Client: The target is a universal stress protein from Paenibacillus, possibly just one domain of it: MYGHILVPMDGSGQAERALDSAIGLAKALSPAARLSVIHVQPVIALNEPTGSMDLEGALESEDRQILAAATAKLEGTGLSFETFYVHGDPSKVICKAAKEKSADLIIMGSRGVSFISELLLGSVSHSVAQHAPCAVMLVK

The starting design is a 79-residue minibinder: DELEEELDELEVELDFNREDNTYGIHLYLDSDGEPIKIYYYIEGLDEDVSEEEIKEDMEKVFEEAIALYRVWVKAKRAQ

Computed backbone of the complex, before any changes:
């Protein structure tokens, strides 16, 4: 039984469609599944310790915008949900979050850039599909 | 299984990853133009996976995937 769905978000159209699909599926499950929306911000790997810190502020603003958009979609649904962000390597962080939160399913978008099979998936979705501790559904 | 007869397309692929000591069961399911891909990975292998062990895992995964796909199709058609 799938009671807890994890949805990674990066602000892309594919991620937004994945969230829409996750909402639809969660409502159709009995009992309705709860949702966790995770946004993973890459570690800031700039080697400019004396440089401007405006980049960090801009990245935090972007994180808030992505999560705010997800919250806006979820508030009208009646589903139990949470949103959060984590810094780190996206595939490792997503798989770790799924394990720690006991998610039963990860729903995320795949990239439809090419029909070459390895290139049809983004590197993050491919790695998550290979390493997740639960089922991974890729939607277009 | 009656749902299997209703699928327009079902593809199953095995993927082995020695670095993580895992193998994956990948399913593509499509009925009436409602396609999804579902990935299941099995970990914790100390030795090479036998054909019988893979068959048992596939049967379990297939049952779970079909059940999930039924809910997915229902949700998509209600929209």

Where do they meet?

Consultant: The binder's third strand pairs with a target strand, K37 to target L138 and Y39 to target V136. Binder helix residues L68, V71 and W72 cover a hydrophobic patch around target L25. All structures and binding outcomes here are computed, not measured.

Client: Does the D15K mutant bind more tightly than the starting design?

Consultant: No, predicted binding is far weaker. Binder D15, on the first strand, only grazes target Q130, and with lysine the model cannot place the binder reliably. The charge reversal may matter, but so light a contact doesn't explain the loss.

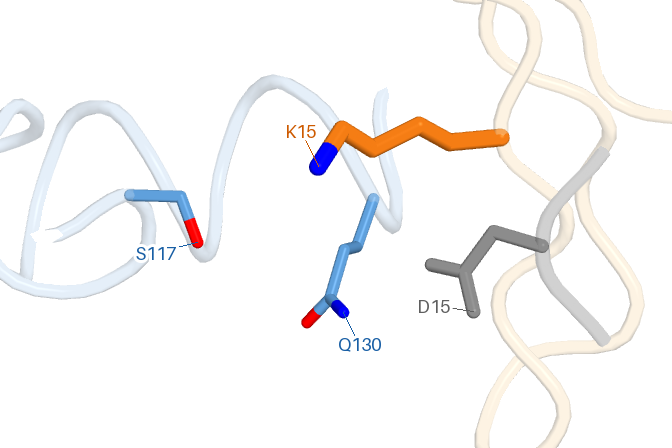
D15K laid onto the earlier pose near target S117 and Q130, with the old side chain gray, the new one orange and target residues blue. Here and below, any dashes link polar atoms that lie close in one sampled model; the text counts only contacts that most of the models share.

Client: Will Y39F let the binder engage the target more strongly?

Consultant: Yes, more strongly, by prediction. Phenylalanine keeps the backbone pairing and the contacts with target A129 and L138, and adds side-chain contact with target L121 and V136. These nonpolar surroundings probably suit a ring without a hydroxyl. Binder G33 and P35 also pick up target K140. This becomes the running best.

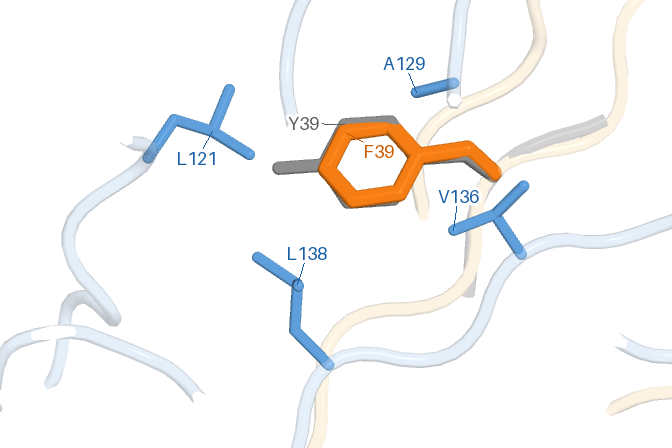
Y39F with target L121, A129, V136 and L138.

Client: Should A75R go into the affinity-maturation round?

Consultant: No, it seems to undermine predicted binding badly. Binder A75, in the helix, rests against target G24. Arginine reaches target L25 too, but the contacts with target K140 disappear. A long, charged side chain may shift the binder where the surfaces approach closely.

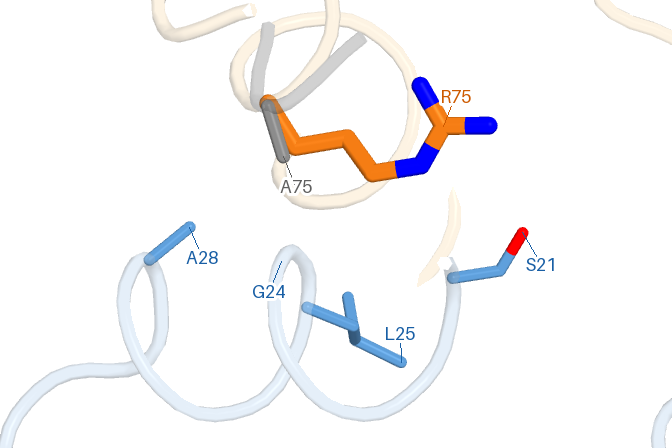
A75R with target S21, G24, L25 and A28.

Client: Does W72D bind more tightly than the running best?

Consultant: No, modelled binding is much weaker, with no dependable placement. The helix's tryptophan covers target L25, M137 and V139. Aspartate presumably leaves that greasy patch unfilled and puts a charge against it.

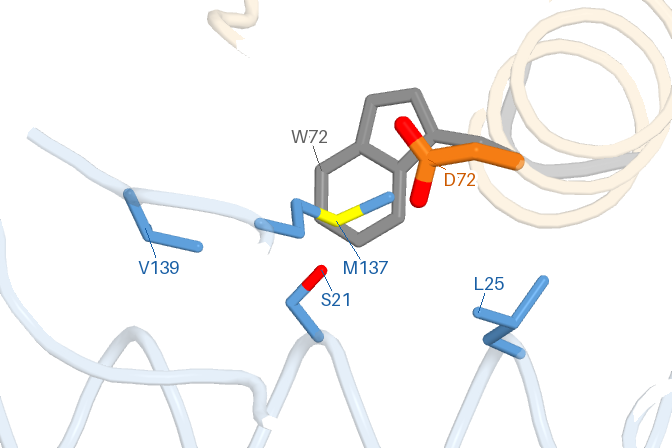
W72D with target S21, L25, M137 and V139.

Client: Will E9V+N17S+F39W strengthen engagement?

Consultant: No, it is predicted to be far weaker, and the docking becomes uncertain. On the binder's first strand, E9 has no lasting contact and N17 only brushes target Q130. Binder F39 nestles among hydrophobic target residues, so tryptophan could be too bulky, but no replacement can be singled out.

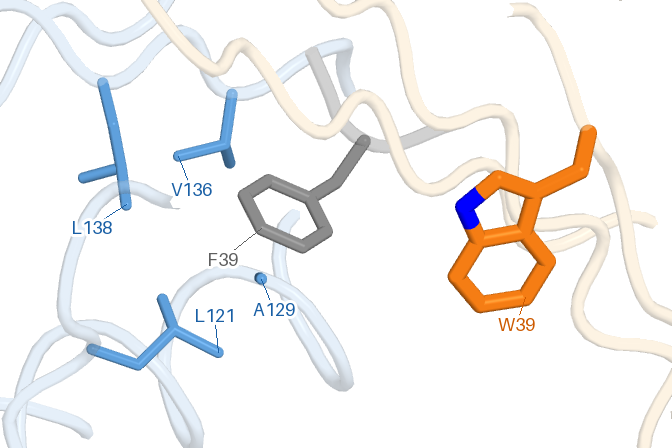
F39W laid onto the earlier pose, with target L121, A129, V136 and L138.

Client: Does K76E belong in the maturation round?

Consultant: No, expected binding drops sharply. Near the helix's end, glutamate turns a faint contact with target S21 into a hydrogen bond, and binder L68 gains target M137. But binder G33, I36 and F39 lose target K140, M137 and L121 respectively. The new bond apparently cannot pay for disturbing the strand and its preceding loop.

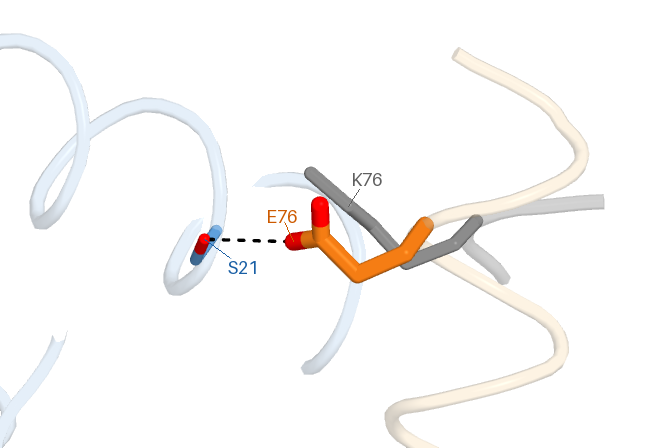
K76E with target S21.

Client: Is Y40V a tighter binder than the running best?

Consultant: No, it is predicted to be far weaker, and no convincing complex emerges. Binder Y40, on the third strand, hydrogen-bonds to target Y2 and lies against target A135. Valine suits strands but lacks both the reach and the hydroxyl, which likely explains the loss.

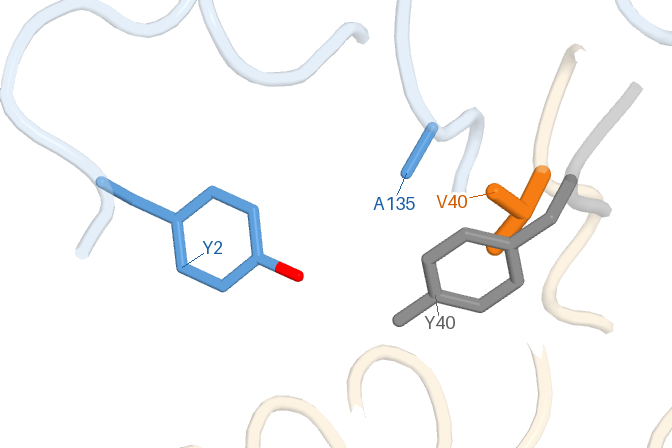
Y40V with target Y2 and A135.

Client: Will Y41F+K76Y engage the target more strongly?

Consultant: No, much less strongly in the prediction, with the binder's position unresolved. Binder Y41 lies against target A129 and Q130, while binder K76 skims target S21. One loses a hydroxyl and the other trades charge for a ring; their effects can't be separated.

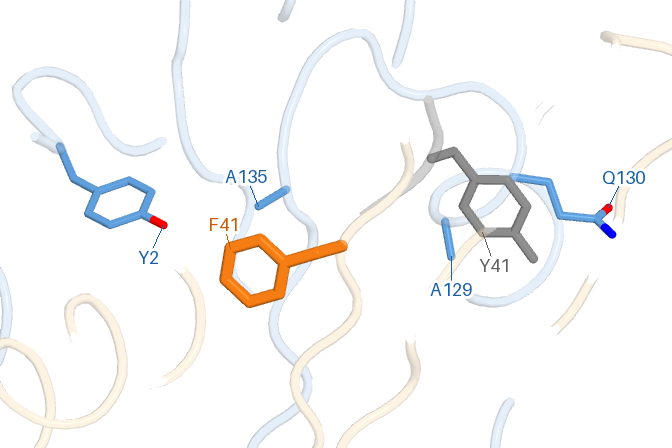
Y41F laid onto the earlier pose, with target Y2, A129, Q130 and A135.

Client: Should E9F go into the maturation round?

Consultant: It's optional, as predicted binding seems unaffected. Neither side chain makes a lasting target contact from this first-strand position, so the ring apparently finds nothing to cover. The running best keeps E9.

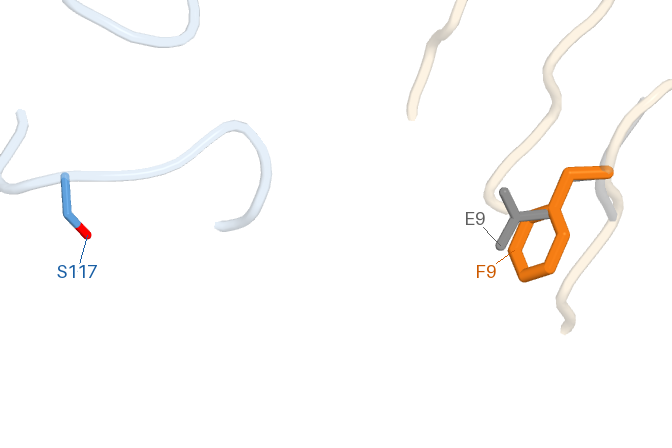
E9F with target S117.

Client: Does P35S+K37T+Y41M bind more tightly?

Consultant: No, modelled binding is essentially unchanged. Binder T37 keeps the backbone pairing with target L138 but lacks lysine's salt bridge to target E118. In the loop, binder S35 only brushes target K140, and binder G33 loses its bond there. Binder M41 gives up tyrosine's packing and just skims target Q130, H131 and A132. These contacts seem dispensable in this combination, which isn't carried forward.

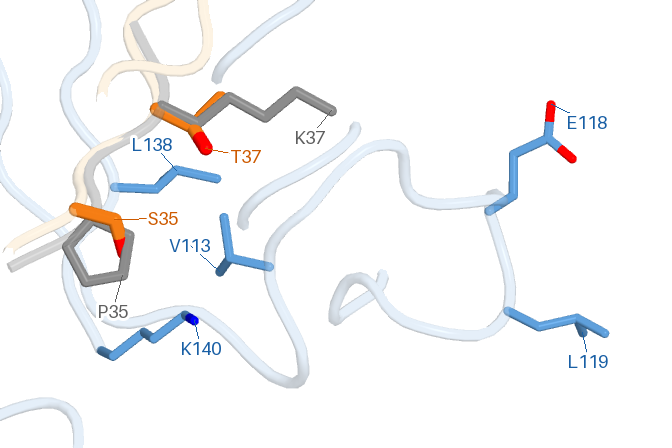
K37T and P35S with target V113, E118, L119, L138 and K140.

Client: Will T22R+I38L make the binder engage more strongly?

Consultant: Yes, the prediction improves, making this the running best. On the second strand, binder R22 lightly touches target A132, where threonine had no steady partner. Binder L38 meets target M137 as isoleucine did, and binder E64 gains packing and a hydrogen bond with target Y2. Arginine's reach or leucine's shape may reseat the binder, but neither is tested alone.

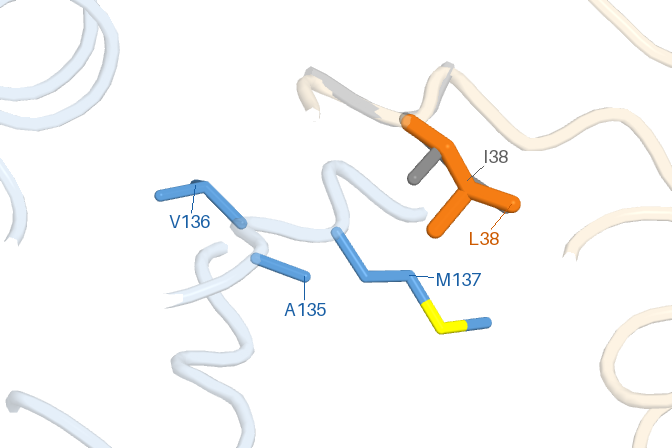
I38L with target A135, V136 and M137.

Client: Should K37N enter the maturation round?

Consultant: That's optional; expected binding stays about level. Asparagine keeps the pairing with target L138, hydrogen-bonds to the backbone of target S114 and contacts target L119 and L138. Binder E9 and E11 reach target F115, and E11 bonds to target I116's backbone, while binder P35 loses target K140. The extra contacts bring no clear benefit, so K37 stays.

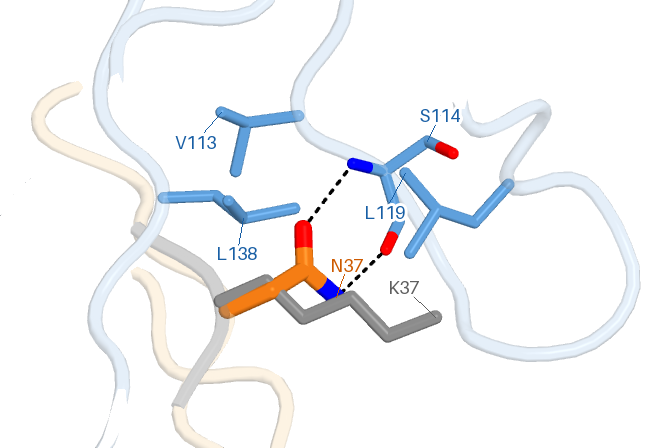
K37N with target V113, S114, L119 and L138.

Client: Does I36V+L45Y+A75G bind more tightly than the running best?

Consultant: Yes, it is predicted to, and all three carry forward. Binder V36 retains target M137, and loop position 45 has no steady contact either way. Binder G75 only skims target G24 and A28, where alanine rested on G24. Binder W72 gains a hydrogen bond to target S21, and binder R22 and Q79 bond to the backbones of target Q130 and D20 respectively. Smaller side chains may allow a closer fit, though the credit belongs to the set.

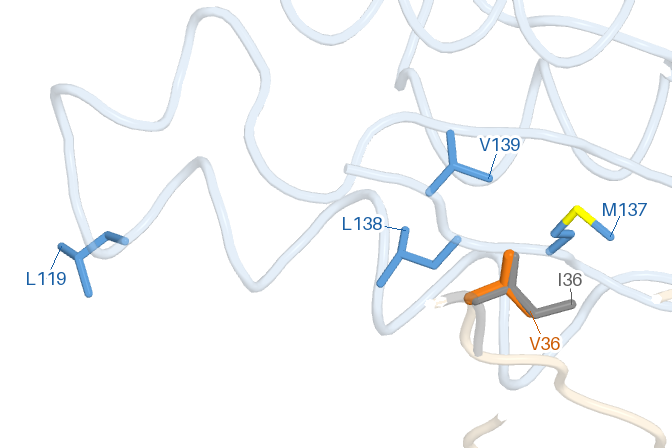
I36V with target L119, M137, L138 and V139.

Client: Will D15L let it engage the target more strongly?

Consultant: Yes, more strongly in the model, and it becomes the running best. Leucine loses aspartate's faint contact with target Q130, yet binder E19 and D20 gain packing and a hydrogen bond, respectively, with target H131. The effect looks indirect. Given the lysine result, an uncharged residue that favors strands may help position the following loop.

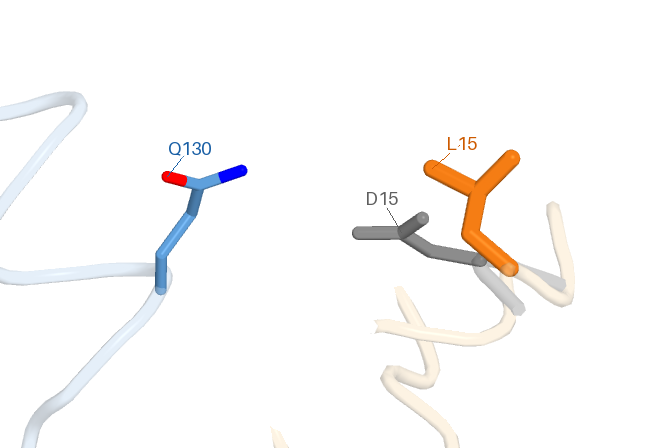
D15L with target Q130.

Client: Should K37N+Y41P go into the maturation round?

Consultant: Optional, since predicted binding holds about steady. Binder N37 trades the salt bridge with target E118 for a bond to target S114's backbone, keeping target L119 and L138. Binder P41 contacts target C134, as tyrosine does in the running best, and binder E11 gains target F115 and I116. Proline often disrupts strands but seems tolerated here. Neither replacement is kept.

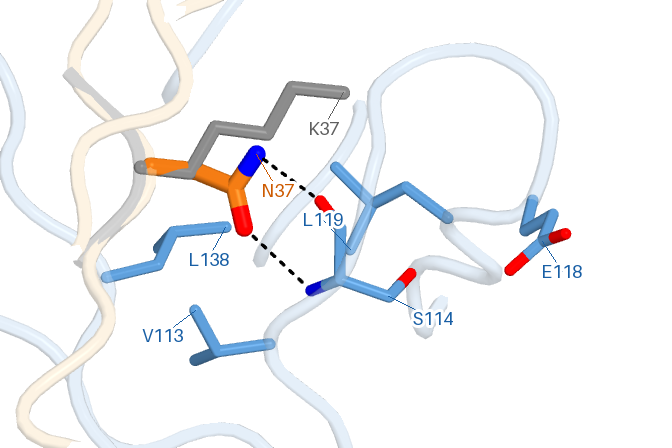
K37N with target V113, S114, E118, L119 and L138.

Client: Does S31K+E51D bind more tightly?

Consultant: No, predicted binding is far weaker, with no trustworthy docking. Neither binder S31, in a loop, nor binder E51, in the helix, has a steady target contact, so the interface doesn't explain this. An effect on the binder's own fold is possible.

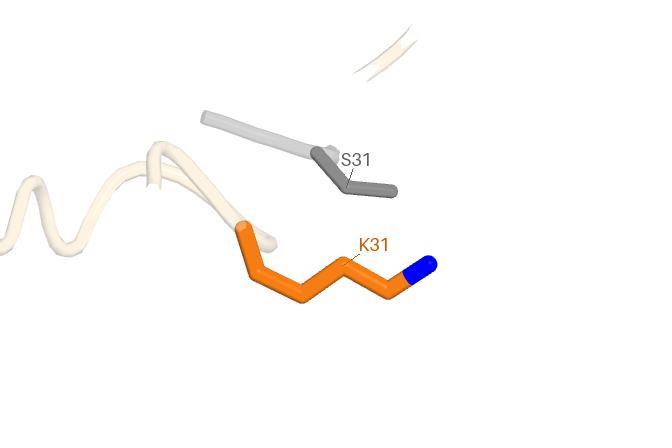
S31K, with no target residue close enough to be drawn.

Client: Which design is best overall?

Consultant: The one carrying D15L+T22R+I36V+I38L+Y39F+L45Y+A75G. Its predicted binding is far better than the start's, and its interface is modelled with confidence: DELEEELDELEVELLFNREDNRYGIHLYLDSDGEPVKLFYYIEGYDEDVSEEEIKEDMEKVFEEAIALYRVWVKGKRAQ

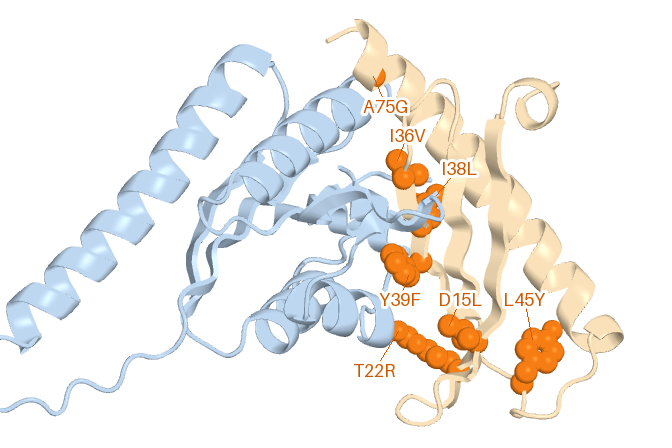
The whole final complex, target pale blue and binder pale orange, with side chains that differ from the start as orange spheres.

Client: What does this target want from a binder?

Consultant: The predictions favor a paired strand beside a hydrophobic helix face. Binder positions 37 and 39 supply backbone bonds to target L138 and V136. Position 39 favors phenylalanine against target L121 and A129, position 38 an aliphatic side chain against target M137, and position 40 a tyrosine reaching target Y2. Binder L68, V71 and W72 cover the patch around target L25, with a small residue at 75.

At the rim, the favored design has binder E64 bonding to target Y2, binder R22 to the backbones of target Q130 and A132, and binder D20 to target H131, with leucine at binder position 15. Binder positions 37 and 41 tolerate several side chains, at least in the combinations tried.

The predictions argue against valine at 40, aspartate at 72, arginine at 75, glutamate at 76 and lysine at 15. They also warn against assuming that an added hydrogen bond helps, or that residues away from the interface are free to change.